# A nanobody against a bacterial DUF2442 domain

Target, a bacterial DUF2442 domain-containing protein (possibly just one domain of it): MKFHKVKDVSALSNLRLNIQFTNGTTKIYDVAPLMQRFSVFKILGDEALFRDVKVEQGGYGIVWNDDLDLSCDEL

Starting nanobody: QVQLVESGGGLVQAGDSLRLSCAASGRIDSINYIAWFRQAPGKEREFVAAINWNRGKTYYADSVRGRFTISKDNAKNTVNLRMNSLKSEDTAIYYCAALRVGATALVKLADAYDYWGQGTQVTVSS

Predicted complex (target, then binder):
């Protein structure tokens, strides 16, 4: 089992995210492939929504709204 | 690369309980969720329940909440669905499925699932 809780997230250009984990490491995550594959993610093409990303309570993922998230397991 | 094998289906009466099992093998380190879907004759496949492979968080369709329990046996790499208070509406072929992508928005979407078992029949008579 390998996952790390998320400490912080920030939006970057070109549908990318900078993810900081509680263990001190960081990662750049590219959201574009998910948007291409799944229509539910296509709304993230709205830059205002994309930038309004937050860490989920408890650090188990990141959320944009009630319907859109990525789990820490994914990141 | 992931194989899923369901077992435990059968014929039961309304009000009975039944336990389904899904044995996962192969590249199981690539799985984020295991879910049960079901398909009644003439209907589309519908979401029943799911569990996060690593953290154990569970998700249920409203129609089964409070009656069905999904759980994972880590030692055996199996996911179980305990079905209590069964109704005739629960009659269906039950499928185990695995989702590689870790996003809750996809958990209930059959089309997002990468691997599927062959299914096991559950029949609930009145």
């Amino acid at each position: 089992m390998k996952f790390h809780k998320v400490k912080d997230v920030s939006a970057l250009s070109n549908l990318r995210l900078n993810i900081q984990f509680t263990n001190g490491t960081t990662k750049i995550y590219d959201v574009a492939p998910l948007m291409q594959r799944f229509s539910v993610f296509k709304i993230l093409g709205d830059e205002a929504l994309f930038r309004d990303v937050k860490v989920e309570q408890g650090g188990y993922g990141i959320v944009w709204n009630d319907d859109l998230d990525l789990s820490c397991d994914e990141l | 690369q992931v194989q899923l094998v369901e077992s435990g289906g059968g014929l039961v009466q309304a009000g009975d309980s039944l336990r389904l099992s899904c044995a996962a093998s192969g590249r199981i380190d690539s799985i984020n969720y295991i879910a049960w879907f079901r398909q009644a004759p003439g209907k589309e496949r519908e979401f029943v329940a799911a569990i996060n492979w690593n953290r154990g968080k569970t998700y249920y369709a409203d129609s089964v909440r409070g009656r069905f329990t999904i759980s994972k046996d880590n030692a055996k790499n199996t996911v179980n669905l305990r079905m209590n208070s069964l109704k005739s509406e629960d009659t269906a072929i039950y499928y185990c499925a695995a989702l590689r992508v870790g996003a809750t928005a996809l958990v209930k979407l059959a089309d997002a699932y990468d691997y599927w078992g062959q299914g096991t029949q559950v029949t609930v008579s009145s």

The site comprised a helical face of the target (L34, R37, V40, F41), a strand from L68 to S71, the helical C72 to E74, and loop residues including F3, F38 and Y60. The nanobody's CDR3 lay across the helical face and strand, while CDR2 met target F3, Y60 and D73. Numbering is sequential along each chain and follows no antibody scheme.

All structures and binding outcomes here were computed, and none was measured. Each step made substitutions in the reference, meaning the best design up to that point.

## 1. Positions 32 and 114

Under N to Y at position 32 and D to E at position 114, predicted affinity went down. In the reference, N32 in CDR1 only grazed target S71, D73 and E74, while D114 in CDR3 formed a salt bridge with target R37. The variant could not be placed with confidence. A bulky ring may have crowded the site, or the longer acid may have suited the bridge less well. Neither was kept.

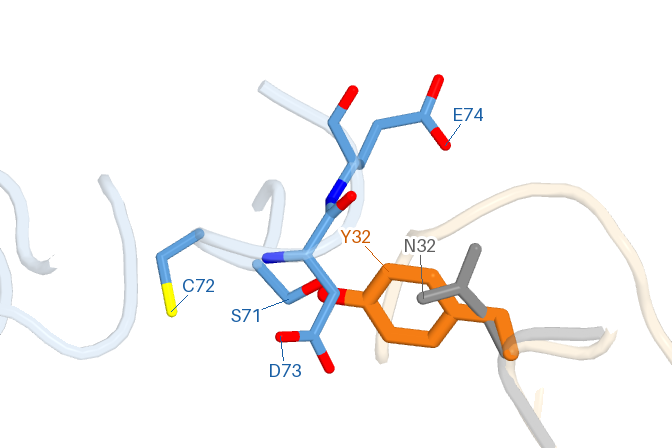
N to Y at position 32, laid onto the reference pose near S71, D73 and E74, with the old side chain gray, the new one orange and target residues blue. Dashes in these pictures mark polar contacts in a single prediction; a bond that most other predictions lack is treated as absent in the text.

## 2. Positions 100 and 105

The modelled interaction benefited from R to N at position 100 together with A to I at position 105, both in CDR3. Position 100 merely brushed target E74 before and after. A105 had touched only target V40, whereas I105 also reached F41 and D67, and binder N54 picked up a contact with target K2. Filling out a hydrophobic patch is the likelier explanation, although the substitutions were not tested separately. This became the reference.

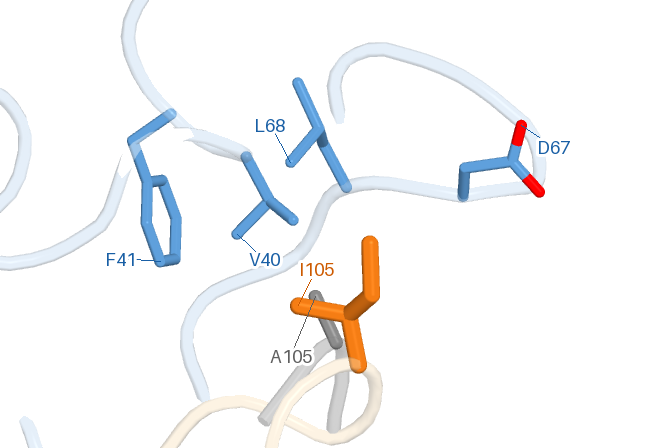
A to I at position 105, with target V40, F41, D67 and L68.

## 3. Position 101

The binder was altered by V to D at position 101, and its predicted grip was greatly loosened. This CDR3 valine had rested against target L34 and F38; with aspartate, no reliable pose emerged. A carboxylate there would probably shed water without compensation, and target D73 and E74 nearby could have added repulsion. Valine stayed.

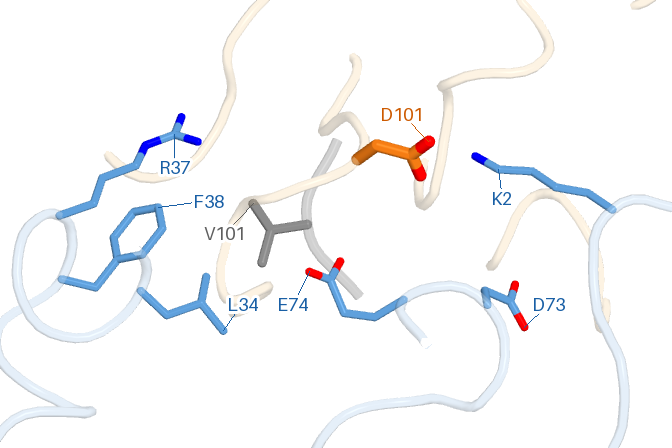
V to D at position 101, laid onto the reference pose among target L34, R37, F38, D73 and E74.

## 4. Position 55

With R to W at position 55, computed affinity went up. In CDR2, R55 had lain against target F3 and Y60 and formed a salt bridge with D73. Tryptophan gave up the bridge, kept both aromatic neighbours and spread over S71, C72 and D73. Binder N32 also gained a hydrogen bond to target D73. The broad indole apparently offered more than the ion pair had, perhaps because exposed salt bridges compete with water. W55 was carried forward.

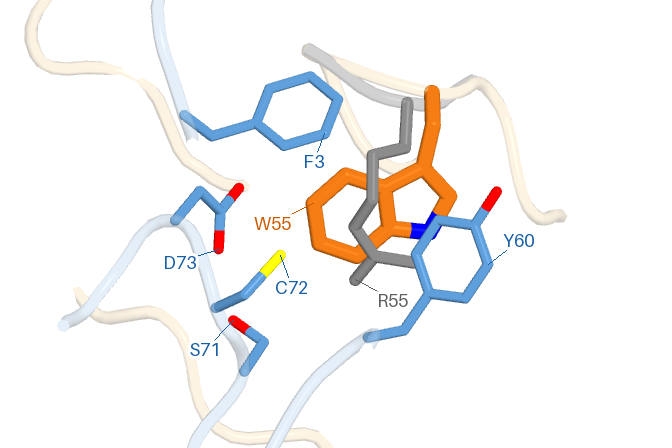
R to W at position 55, with target F3, Y60, S71, C72 and D73.

## 5. Positions 101 and 106

The predicted interaction suffered badly from V to Q at position 101 with L to G at position 106. Both original side chains had contacted target F38, and L106 had also met F41. The variant's position on the target was uncertain. One substitution made a hydrophobic contact polar and the other removed a side chain altogether, so either could have undone the packing around F38. Both were discarded.

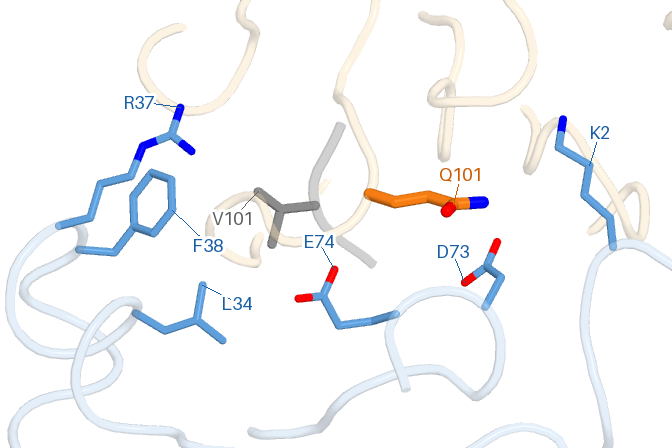
V to Q at position 101, laid onto the reference pose near target L34, R37, F38 and E74.

## 6. Positions 104 and 107

CDR3 received T to I at position 104 and V to I at position 107, and the modelled grip tightened. T104 had hydrogen-bonded to target D69 through both backbone and side chain. Isoleucine kept the backbone bond and leaned against D69, while position 107 had no consistent target contact in either form.

Elsewhere, binder Y33 gained a hydrogen bond to target S71, G102 lost one of its bonds to S71, and A103 left target F41. The loop may have settled differently, but these exchanges do not clearly explain the gain or assign it to one substitution. Both entered the reference.

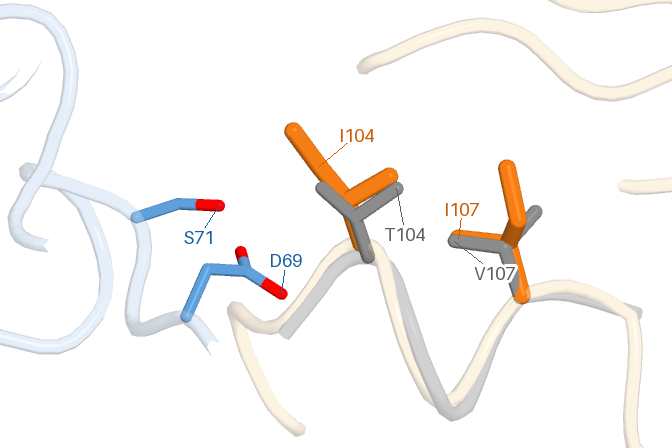
T to I at position 104 and V to I at position 107, with target D69 and S71.

## 7. Positions 101 and 106

Under V to H at position 101 and L to V at position 106, expected affinity fell steeply. The reference contacts with target F38 and F41 gave way to an unreliable model. Histidine is larger and more polar than valine, and valine has less reach than leucine, so both plausibly disturbed the same hydrophobic cluster. The reference stood.

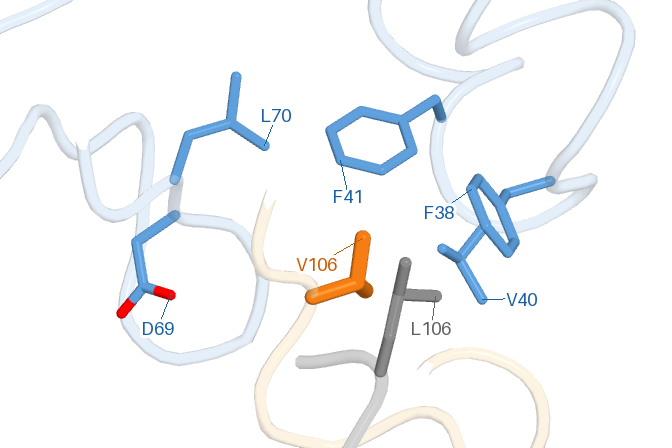
L to V at position 106, with target F38, V40, F41, D69 and L70.

## 8. Positions 55 and 112

The computed interaction suffered greatly from W to R at position 55 with A to G at position 112. Arginine recovered the salt bridge to target D73 but lost contact with S71, and the hydrogen bonds from binder N32 and Y33 disappeared. In CDR3, A112 had sat against target F38, whereas glycine scarcely reached F38 or R37. Regained contacts at binder G102 and A103 did not compensate. The result agreed with step 4, and losing the alanine methyl may have added to the cost. Neither was retained.

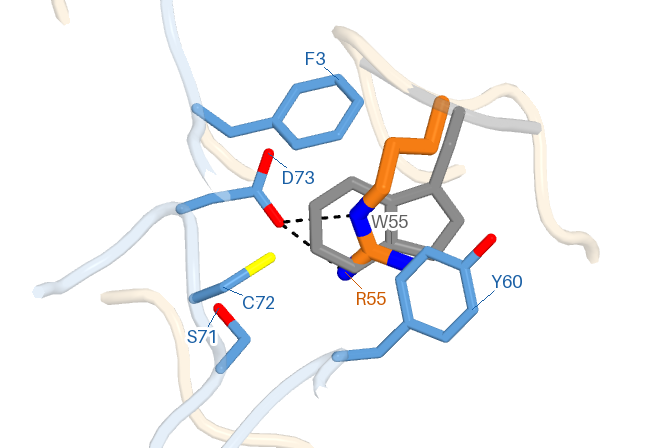
W to R at position 55, with target F3, Y60, S71, C72 and D73.

## 9. Positions 52 and 102

After N to R at position 52 and G to T at position 102, the predicted grip was much looser. N52 in CDR2 had hydrogen-bonded to target D73, and the G102 backbone had bonded to the S71 backbone and to E74. No convincing pose was found for the variant. Such a close backbone approach may leave no room for threonine, and arginine, despite its complementary charge, may have been too long. The pair was dropped.

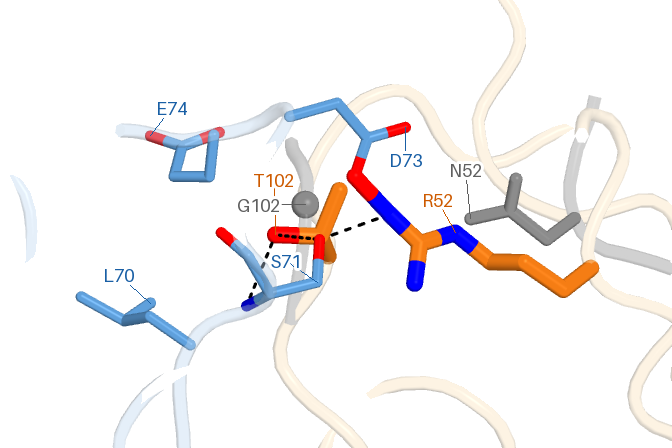
G to T at position 102 and N to R at position 52, with target L70, S71, D73 and E74.

## 10. Positions 33 and 106

With Y to V at position 33 and L to V at position 106, modelled affinity dropped sharply. Y33 in CDR1 had hydrogen-bonded to target S71, which a valine side chain cannot do, and L106 had bridged target F38 and F41. The new pose was too uncertain to show which loss mattered more. The reference was unchanged.

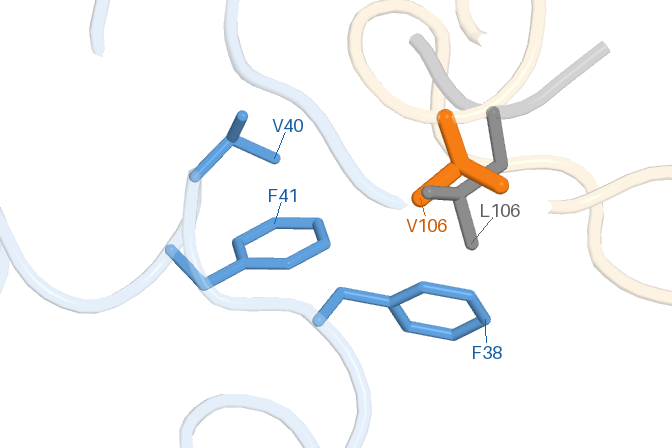
L to V at position 106, with target F38, V40 and F41.

## 11. Positions 32 and 105

The predicted interaction was much the worse for N to H at position 32 with I to P at position 105. Histidine preserved the hydrogen bond to target D73 and added contact with D73 and E74. In the reference, I105 touched target V40, F41, D67 and L68 and made a backbone hydrogen bond to D69. Proline, which has no amide hydrogen to donate, lost that bond and retained only V40 and L68, although binder A103 returned to F41. Proline is therefore the stronger suspect. Neither was adopted.

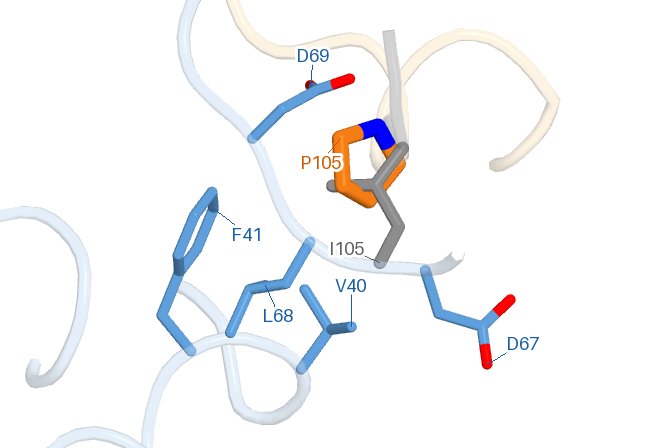
I to P at position 105, with target V40, F41, D67, L68 and D69.

## 12. Positions 105 and 106

The binder took I to V at position 105 and L to F at position 106, and its computed grip loosened severely. These neighbours had together covered target F38, V40 and F41, but the variant had no well-defined pose. Both replacements were hydrophobic, which suggests that shape mattered: valine may have left a gap, or the rigid ring may not have fitted. I105 and L106 remained.

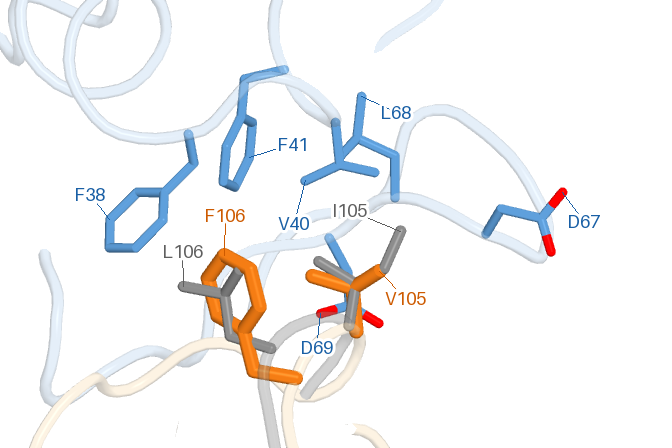
I to V at position 105 and L to F at position 106, with target F38, V40, F41, D67, L68 and D69.

## 13. Position 106

Under L to I at position 106 alone, predicted affinity declined. Leucine had reached target F38 and F41, whereas isoleucine reached only F38. Binder I105 also lost target L68, while A103 gained F41. Since the two isomers are the same size, branching closer to the backbone probably spoiled the fit. Leucine was kept.

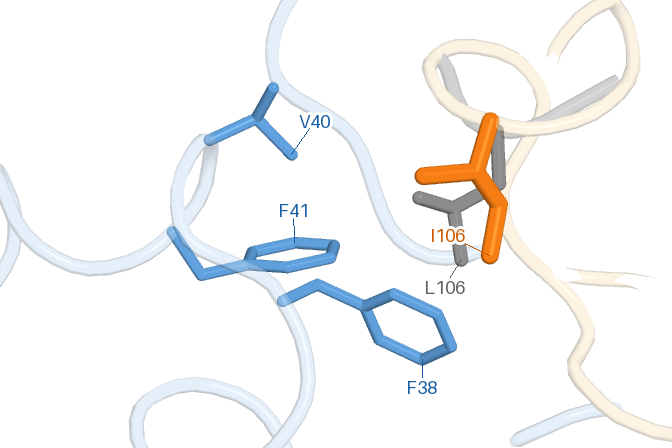
L to I at position 106, with target F38, V40 and F41.

## 14. Positions 100 and 104

The modelled interaction suffered heavily from N to Q at position 100 with I to E at position 104. Glutamine, like asparagine, hardly met target E74. Glutamate kept the backbone bond and contact with target D69 but put a negative charge near both D69 and E56. Binder G102 regained a bond to target S71, but N32 and Y33 lost their hydrogen bonds and W55 left S71. Charge repulsion seems the most likely cause. The variant was set aside.

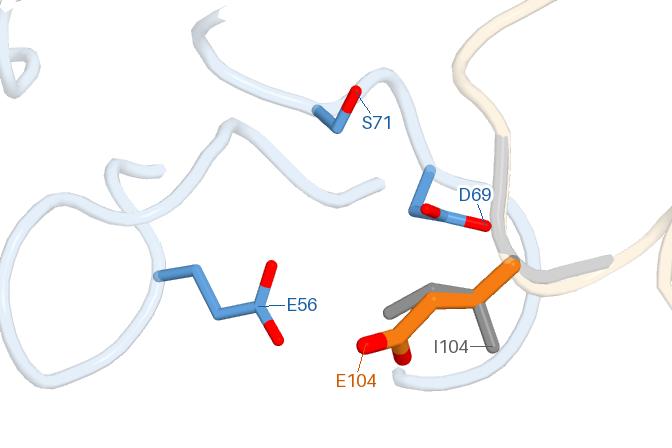
I to E at position 104, with target E56, D69 and S71.

## 15. Positions 104 and 106

With I to Y at position 104 and L to V at position 106, the expected grip was far weaker. Tyrosine retained the backbone bond to target D69 without isoleucine's packing there, and valine held F38 but missed F41. Binder Y33 lost its bond to target S71, while G102 and A103 recovered their earlier contacts. The shortfall at F41 echoed step 13, though tyrosine may have shared the blame. Neither went forward.

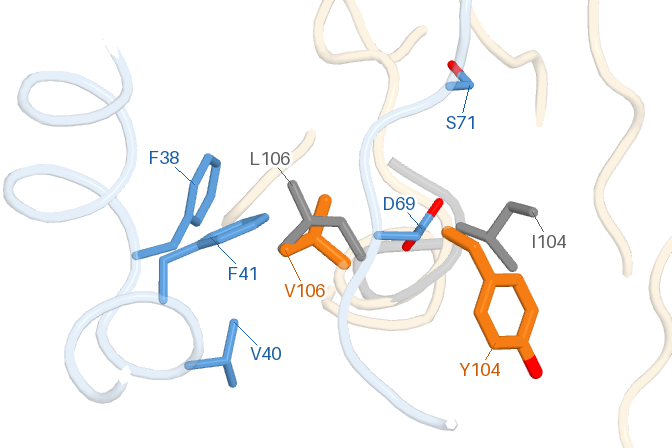
L to V at position 106 and I to Y at position 104, with target F38, V40, F41, D69 and S71.

## 16. Positions 55 and 104

Under W to R at position 55 and I to T at position 104, computed affinity went down a long way. These reversions restored the salt bridge to target D73 and the side-chain hydrogen bond to D69, along with the G102 and A103 contacts. However, position 55 withdrew from target S71 and C72, and binder N32, Y33 and I105 lost their hydrogen bonds. The restored polar pairs were apparently worth less than the arrangement they displaced. The reference stayed.

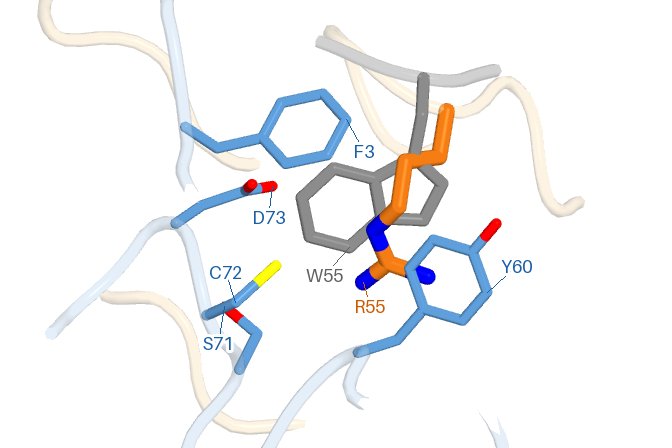
W to R at position 55, with target F3, Y60, S71, C72 and D73.

## What the target wants

The best design was the one from step 6, carrying W55, N100, I104, I105 and I107. It had a confidently modelled interface and was predicted to bind far better than the starting nanobody.

Final sequence: QVQLVESGGGLVQAGDSLRLSCAASGRIDSINYIAWFRQAPGKEREFVAAINWNWGKTYYADSVRGRFTISKDNAKNTVNLRMNSLKSEDTAIYYCAALNVGAIILIKLADAYDYWGQGTQVTVSS

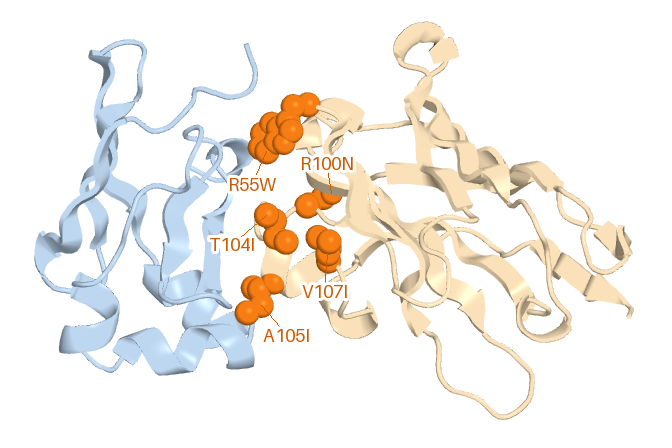
The final complex, with the target pale blue, the binder pale orange and side chains that differ from the start as orange spheres.

The predictions favored closely fitted aliphatic side chains over target F38, V40 and F41: valine at binder position 101, isoleucine at 105 and leucine at 106, with A112 alongside. At position 55 they favored tryptophan over arginine, covering target F3, Y60 and S71 to D73.

Along the target's strand and the helix after it, the preferred model used backbone hydrogen bonds from binder G102, I104 and I105. Neutral polar side chains completed the site, with binder N32, N52 and N54 bonding to target D73 and Y33 to S71, while D114 paired with target R37. Positions 100 and 107 made little or no direct contact, and their separate effects remained unknown.

The clearest things to avoid, by these predictions, were aspartate at 101, arginine at 55 and even the small change to isoleucine at 106. Paired substitutions also argued, less decisively, against other polar residues at 101, a side chain at 102, an acid at 104 and proline at 105.